# Side-chain replacements in a minibinder against a VOC family protein

The target is a VOC family protein from Actinomycetota.

Target sequence: MLYYVSLNVSDIERSGSFYDAVLAPLGWRRQEDSPEVISWGMNRPALYITRSDASRPGFGKVSFPANSIPAVKASYESGLSNGGEPVAEPGAAPAHGGRSYAARLRDPDGYEVEIVSAPE

Starting binder: SEEEEEEIFNLLLDMGFSEEEIEEGDLELSGKATKEQLEELFSKIAEENGNPVSFSPADEDDKAPIRLKKQ

A model of the two together, with the target as the first chain:
């Protein structure tokens, strides 16, 4: 049995567009796609969003791995164009170790979204 | 793995979920756990899924509006 994290979101279409934009440069596709739940992954779902009628701001940070610096940049720029807000521009991220490269956005509900490329 | 699944199950019990709730597989996590418990839970889920997606709650923030879903 597998468990998945689901973020509660207030507007599933809006959040769906945001995560499409952020995750496509990482090679992820929608897997599940309904009015209540959307999921993304490469072979199988890895992130879910669930529509919630309770209006609560998002807390916390979701981190996604990227396999290259260009993927981090593309994910960040696409997220900004699709409802995201900037938190940290793409750049060197020594806090993630070595020559790591990261960017951080805020999603439409207030969740922080981080994209990290670490050296091979 | 069965070991990773058992660890997740036991963490959920420690958070106060019943076996019936865990088997149903749609768990509201807001206000159920400490930051440390949430970090451990999400780390184990990422490890079991073989997927490096991770979630980090804010400092002392056990009110994150997130759910845990079973496949």
């Amino acid at each position: 049995m597998l468990y998945y994290v689901s973020l509660n979101v207030s507007d599933i279409e809006r959040s769906g567009s945001f995560y499409d934009a952020v995750l496509a440069p990482l090679g992820w596709r929608r897997q599940e796609d309904s009015p209540e739940v959307i999921s993304w992954g490469m072979n199988r779902p890895a992130l879910y969003i669930t529509r919630s009628d309770a209006s609560r701001p998002g807390f916390g940070k979701v981190s996604f791995p990227a396999n290259s610096i260009p993927a981090v940049k593309a994910s960040y720029e696409s997220g900004l164009s699709n409802g995201g807000e900037p938190v940290a521009e793409p750049g060197a991220a020594p806090a993630h170790g070595g020559r790591s490269y990261a960017a951080r956005l805020r999603d439409p509900d207030g969740y922080e979204v981080e994209i990290v490329s670490a050296p091979e | 793995s069965e070991e990773e699944e058992e660890e997740i199950f036991n963490l959920l019990l420690d958070m106060g979920f019943s076996e019936e709730e865990i088997e149903e597989g749609d768990l509201e996590l807001s206000g159920k756990a400490t930051k440390e418990q949430l970090e451990e839970l999400f780390s184990k889920i990422a490890e079991e899924n073989g997927n490096p997606v991770s979630f980090s709650p804010a400092d002392e923030d056990d009110k994150a509006p997130i759910r845990l879903k079973k496949q």

All structures and changes in binding described here were predicted by a computational model, and none was measured.

## Trial 1

The starting binder, serving as the first parent, received p.Pro57His + p.Asp61Tyr + p.Ile66Asn + p.Arg67Ser. Ile66 had packed on target Leu7, and Arg67 had paired backbones with target Ser6 while touching Asn8. Pro57 and Asp61 had made little contact.

The variant came out behind in the prediction and could not be placed reliably. Putting a polar amide against a leucine may have contributed.

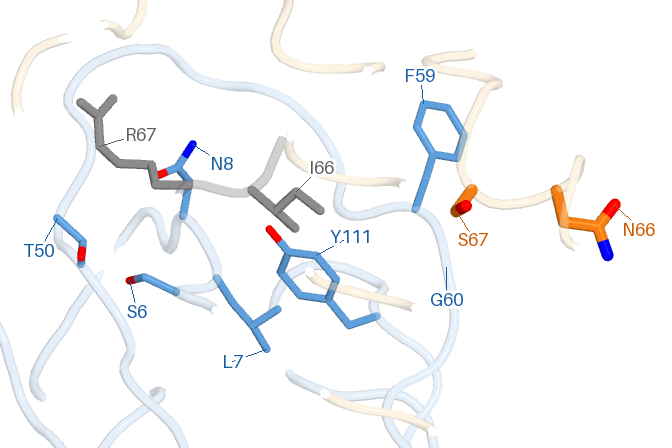
p.Arg67Ser and p.Ile66Asn near target Ser6, Leu7 and Asn8, with the variant laid onto the parent's pose (old side chains gray, new ones orange, target residues blue). Throughout, dashed lines are the polar contacts of just the one model drawn; only those that persist from model to model count as bonds in the text.

## Trial 2

In p.Phe55Glu + p.Lys69His + p.Gln71Ala, all the sites lay in strands. Phe55 had covered target Leu7 and Gly60 to Val62, while Lys69 and Gln71 had paired backbones with target Tyr4 and Leu2, respectively.

The modelled interface deteriorated, leaving no dependable pose. A carboxylate on a largely nonpolar patch was a plausible cause, though not an isolated one.

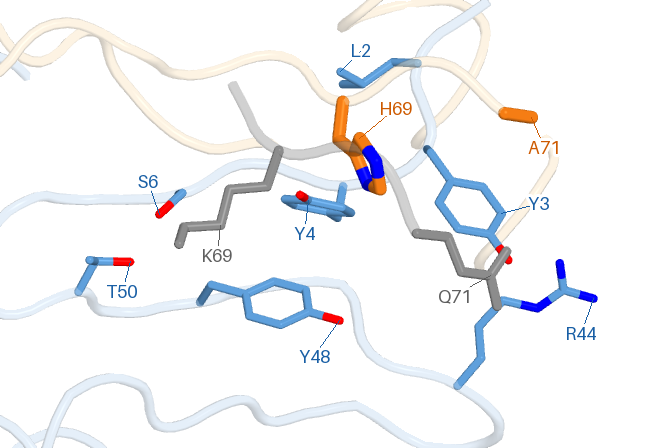
p.Lys69His and p.Gln71Ala beside target Leu2, Tyr4, Ser6 and Thr50.

## Trial 3

Next came p.Asn51Arg + p.Leu68Thr + p.Gln71Arg. Loop residue Asn51 had rested on target Trp28 and Ala46, Leu68 on target Tyr3 and Tyr4, and Gln71 on target Leu2 and Tyr4.

This combination underperformed in silico. With its position on the target uncertain, no contact could explain why.

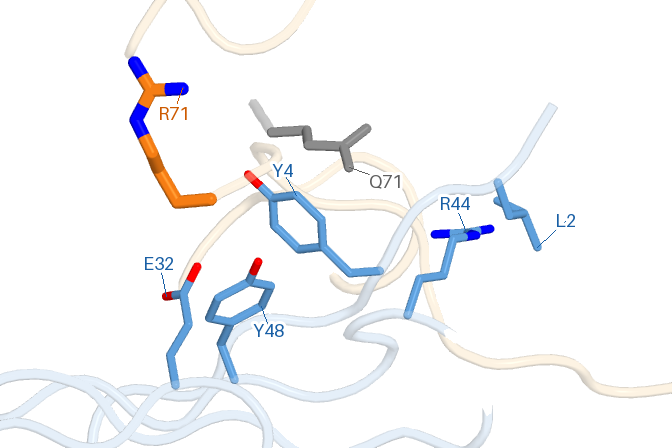
p.Gln71Arg among target Leu2, Tyr4, Glu32 and Tyr48.

## Trial 4

Before p.Glu5Tyr + p.Pro65His + p.Lys70Leu, Glu5 in the first helix had hydrogen-bonded to the backbone of target Met1, and Lys70 had touched target Met1 and Tyr3. Pro65 had lain against the target's Arg56 to Phe59 loop, its backbone bonded to Asn8 and Tyr111.

The prediction hardly moved, and the parent stayed. Tyr5 packed on target Tyr3, Leu70 kept the lysine's partners, and His65 retained backbone bonds to both residues but touched less of the loop. Gains and losses may have cancelled.

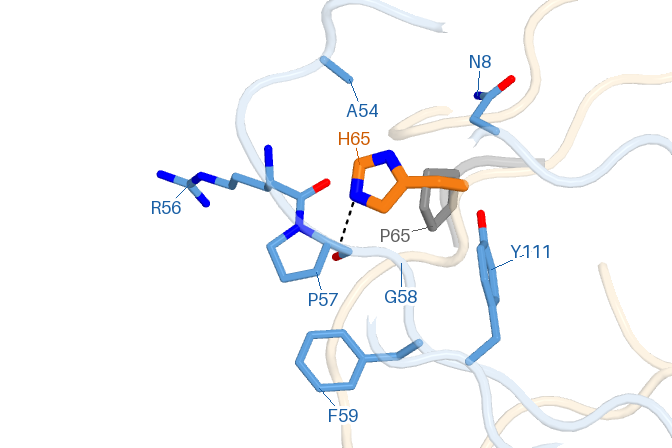
p.Pro65His near target Asn8, Arg56 and Tyr111.

## Trial 5

The single replacement p.Glu48Pro fell in the third helix, where the glutamate had leaned on target Leu2.

By the model, the variant was less likely to bind, and it found no clear pose. Proline lacks the amide hydrogen that helical bonding needs, so it probably disturbed the helix.

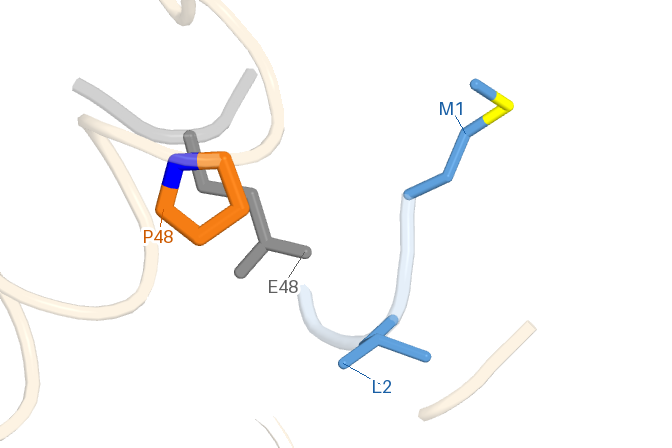
p.Glu48Pro next to target Met1 and Leu2.

## Trial 6

p.Ser56Thr added a methyl group in the second strand, where the serine had paired backbones with target Lys61.

The variant finished level in silico and was not kept. Thr56 preserved the pairing and also packed on target Lys61. Threonine suits strands, but the extra contact apparently counted for little.

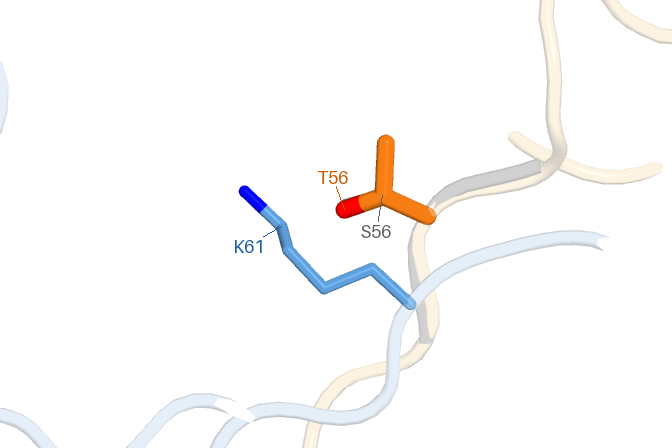
p.Ser56Thr against target Lys61.

## Trial 7

This trial combined p.Glu28Asp + p.Val53Ala + p.Leu68Ile. Glu28 had grazed target Asn8, Val53 had packed on target Trp28 and Phe64, and Leu68 had met target Tyr3 and Tyr4.

The modelled interface was about as good as before, so the parent remained. Ala53 reached only target Phe64, Ile68 only Tyr3, and Asp28 nothing consistently. New hydrogen bonds, from Asn51 to the backbone of target Ala46 and from Lys69 to target Thr50, may have compensated.

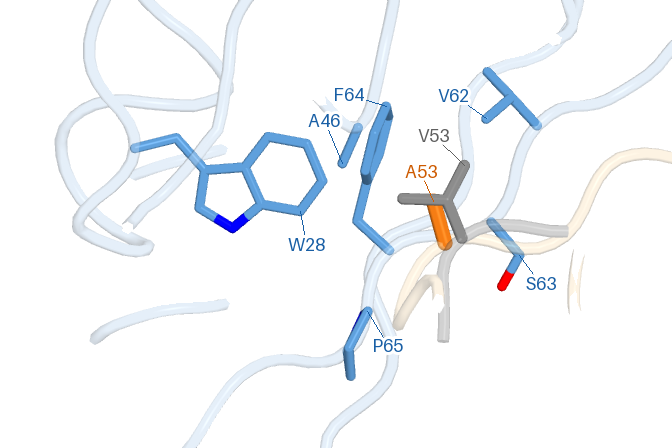
p.Val53Ala near target Trp28 and Phe64.

## Trial 8

The replacements were p.Glu28Val + p.Ser54Thr + p.Phe55Met + p.Lys70Glu. Ser54 had paired backbones with target Ser63, next to Phe55 on its nonpolar patch. Lys70 had touched target Met1 and Tyr3, and Glu28 had skimmed target Asn8.

The design fell behind in the prediction, without a trustworthy pose. Flexible methionine may have been a poor substitute for a flat ring, although the other replacements could equally have been responsible.

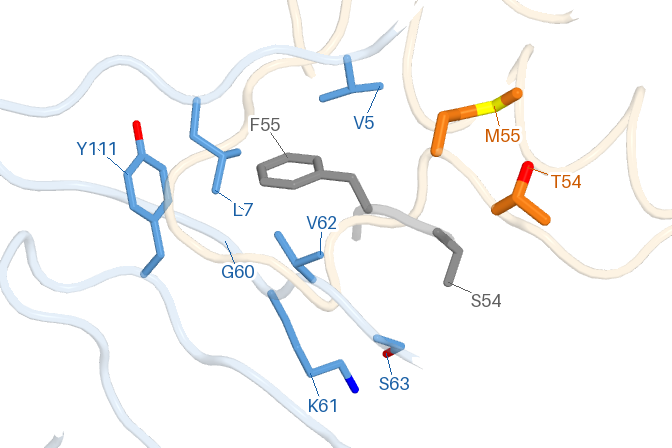
p.Phe55Met and p.Ser54Thr near target Leu7, Val62 and Ser63, with the variant laid onto the parent's pose.

## Trial 9

p.Asn51Ile + p.Phe55Val + p.Gln71Ile introduced branched nonpolar side chains. Asn51 had contacted target Trp28 and Ala46, Phe55 target Leu7 and Gly60 to Val62, and Gln71 target Leu2 and Tyr4.

Binding became less likely by the model, and no placement was convincing. Valine may have been too short to span the phenylalanine's patch.

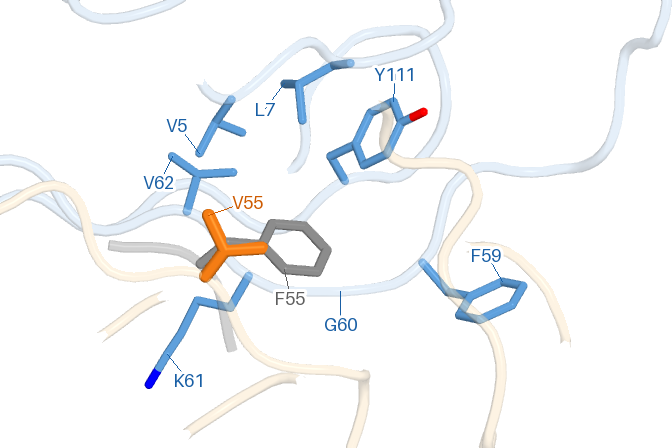
p.Phe55Val facing target Val5, Leu7 and Val62.

## Trial 10

In p.Glu48Asp + p.Ser56Asp + p.Leu68Trp, the outgoing residues had touched target Leu2, Lys61, and Tyr3 with Tyr4, respectively.

The variant underperformed in silico and had no well-defined pose. Aspartate is a weak former of both helices and strands, and tryptophan is bulky, but these possible costs could not be separated.

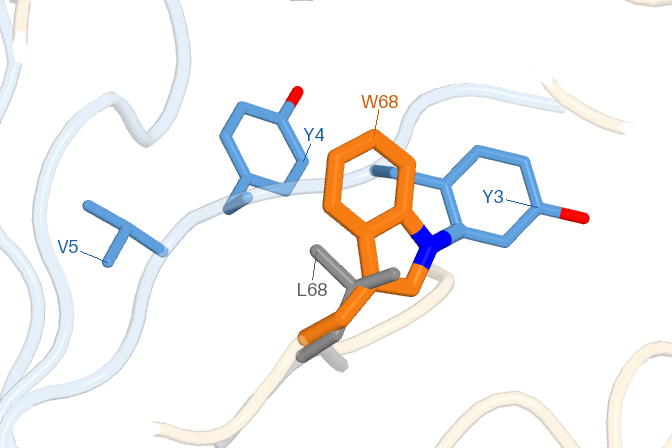
p.Leu68Trp beside target Tyr3, Tyr4 and Val5.

## Trial 11

Of the sites in p.Glu28Ile + p.Phe55Met + p.Pro57Lys + p.Lys63Ala, only Phe55 had packed substantially. Glu28 had brushed target Asn8, Pro57 target Gly60, and Lys63 target Arg56 and Phe59.

The modelled interface deteriorated, and the pose was unresolved. Every variant lacking Phe55 had now lost ground, which suggested that the ring mattered, although it was never replaced alone.

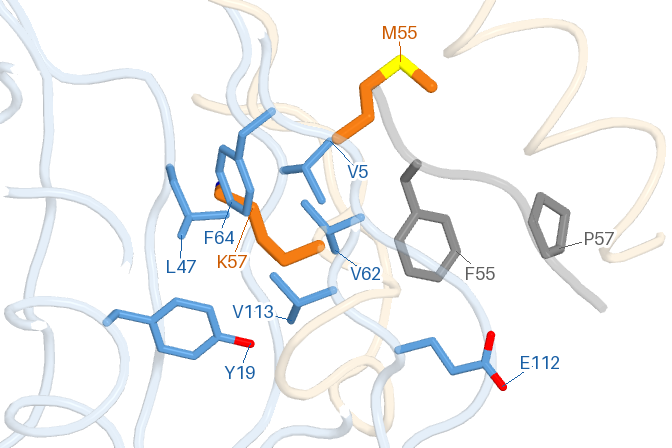
p.Phe55Met and p.Pro57Lys with target Val5, Val62, Phe64 and Glu112, the variant laid onto the parent's pose.

## Trial 12

p.Ala64Val + p.Pro65Val + p.Leu68Tyr altered the third strand and the loop before it. Ala64 had lightly met target Phe59, Pro65 had bonded to target Asn8 and Tyr111, and Leu68 had packed on target Tyr3 and Tyr4.

The prediction was essentially a tie, leaving the parent in place. Val65 paired with target Ser6, Lys69 lost its pairing with target Tyr4, and Tyr68 packed on target Tyr3. The strand seemed to have slipped into another, comparable register.

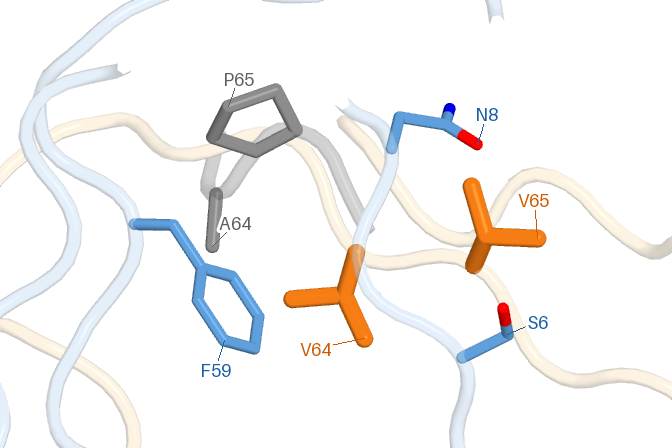
p.Pro65Val and p.Ala64Val near target Ser6, Asn8 and Phe59, with the old binder laid onto the new pose.

## Trial 13

The next set was p.Pro52Leu + p.Ser56Thr + p.Ala58Leu + p.Ala64Thr. Pro52 had rested on target Pro65 and Ser56 had paired with target Lys61, while Ala58 and Ala64 had only grazed target Gly60 and Phe59, respectively.

The variant came out ahead in the prediction and became the parent. Leu52 packed on target Trp28, Leu58 on target Gly60, Lys61 and Glu112, and Phe55 now reached target Tyr111. Added nonpolar burial probably helped. Thr56 had been neutral alone and Thr64 still made scant contact, which pointed toward the leucines without establishing either.

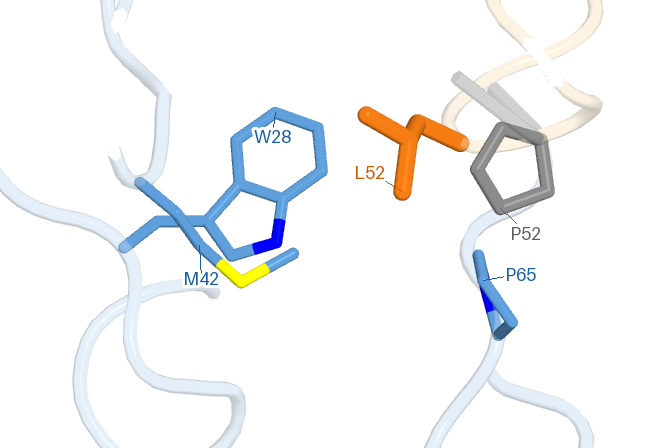
p.Pro52Leu near target Trp28, Met42 and Pro65.

## Trial 14

p.Leu68Ile was made alone. In the new parent, this third-strand leucine had packed on target Tyr3.

The modelled interface improved greatly, and the replacement was carried forward. Ile68 itself only brushed target Tyr3, Tyr4 and Ser6, so its own contacts did not explain the gain. Elsewhere, Val53 gained target Trp28 and Leu47, and Leu58 paired backbones with target Phe59.

Beta-branched isoleucine favors strands and may have helped seat the binder. In trial 7, a different background or the accompanying replacements could have hidden such a benefit.

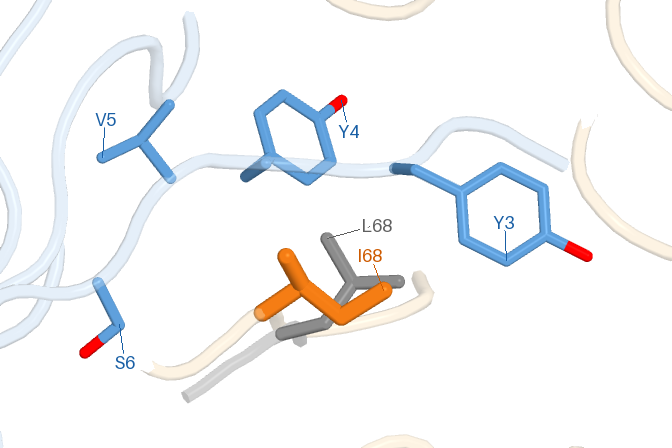
p.Leu68Ile along target Tyr3 to Ser6.

## Trial 15

The parent then received p.Phe9Leu + p.Glu28Pro + p.Glu48Asp + p.Leu52Ile. Phe9 had skimmed target Tyr3, and Glu28 had hydrogen-bonded to target Asn8. Glu48 had touched target Leu2 and bonded to Tyr3's backbone, while Leu52 had covered target Trp28 and Ala46.

The variant was far less likely to bind, by the model, and was dropped. Pro28 and Asp48 lost those hydrogen bonds, and Ile52 no longer packed on target Trp28. These losses, or a proline distorting the first strand, may have been responsible.

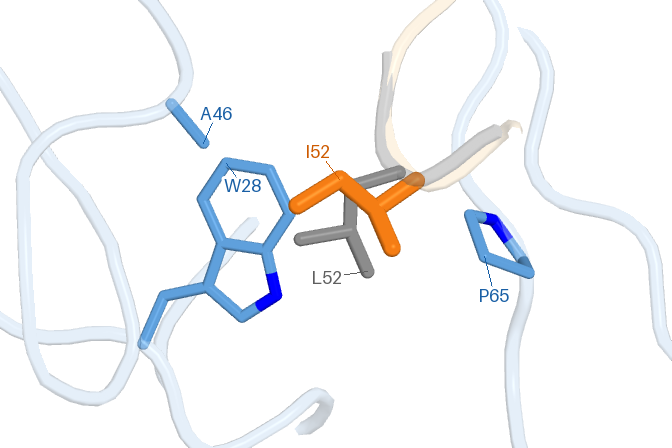
p.Leu52Ile near target Trp28, Ala46 and Pro65.

## Trial 16

p.Ile68Gly removed a side chain that had lightly touched target Tyr3, Tyr4 and Ser6.

It underperformed badly in silico, so isoleucine stayed. Gly68 lay near target Met1 to Tyr3, and Arg67 now paired with target Tyr4, indicating a shifted register. Val53 and Leu58 also lost packing. Glycine's flexibility probably loosened the strand, consistent with a structural role for this position.

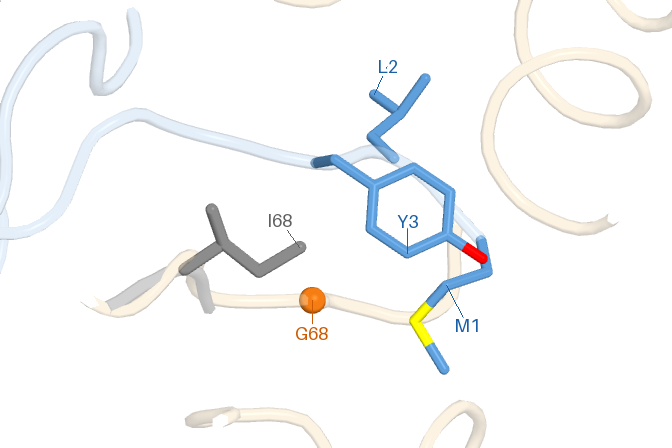
p.Ile68Gly near target Met1, Leu2 and Tyr3, with the old binder laid onto the new pose.

## Trial 17

In p.Glu48Met + p.Leu58Ala + p.Pro65Asn, position 58 reverted to its original residue. Glu48 had contacted target Leu2 and Tyr3, and Leu58 target Phe59 to Lys61 and Glu112. Pro65 had packed on target Gly58, its backbone bonded to Tyr111.

This design outperformed the parent in silico and replaced it. Asn65 hydrogen-bonded to target Asn8 and to the backbones of Arg56 and Pro57, and kept the Tyr111 bond. Met48 and Ala58 touched less than their predecessors, and Asp59 lost a salt bridge to target Arg56. The amide's fit to this polar loop was the likeliest reason for the gain, though it was not tested alone.

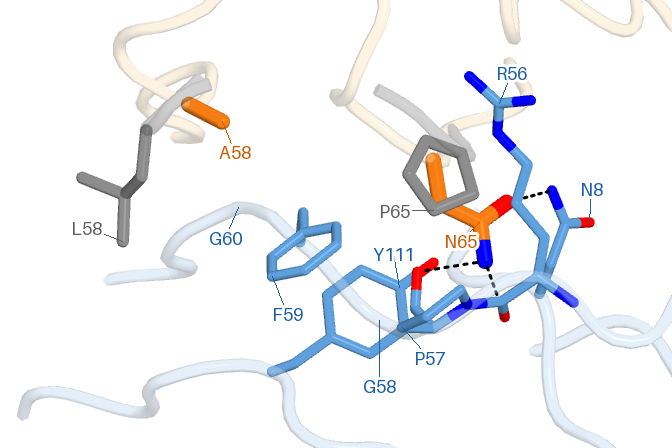
p.Pro65Asn and p.Leu58Ala beside target Asn8, Arg56, Pro57, Phe59 and Tyr111.

## The resulting design

The best design came from trial 17 and carried p.Glu48Met + p.Pro52Leu + p.Ser56Thr + p.Ala64Thr + p.Pro65Asn + p.Leu68Ile. It finished far ahead of the start in the prediction, with a confidently modelled interface.

Final binder: SEEEEEEIFNLLLDMGFSEEEIEEGDLELSGKATKEQLEELFSKIAEMNGNLVSFTPADEDDKTNIRIKKQ

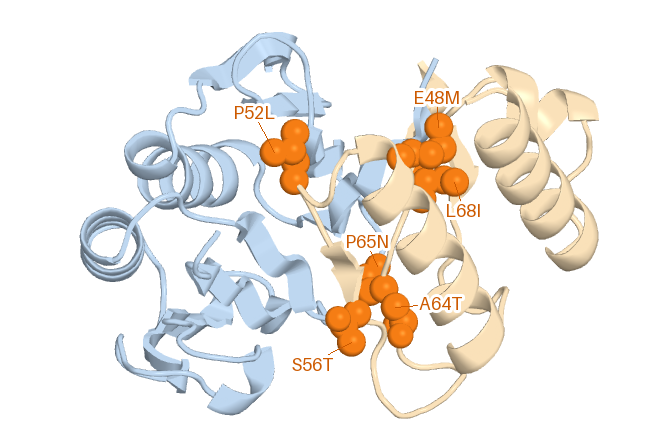
The whole final complex, with the target pale blue, the binder pale orange and side chains that differ from the start as orange spheres.

## What the target wants

The predictions favored backbone pairing along two target strands: binder Ser54 and Thr56 with target Ser63 and Lys61, and binder Arg67, Lys69 and Gln71 with target Ser6, Tyr4 and Leu2. Strand-forming isoleucine at binder position 68 was the clearest single gain.

They also favored nonpolar cover, with binder Phe55 over target Val5, Leu7 and Val62, binder Leu52 and Val53 against target Trp28, and binder Ile8, Leu12 and Ile45 on target Tyr3. Near target Asn8 and Arg56, the preferred design offered hydrogen bonds from binder Glu28 and Asn65.

The model disfavored glycine at binder position 68 and proline at helical position 48. On weaker evidence from combined replacements, it also argued against aspartate at 48 and against giving up the aromatic ring at 55.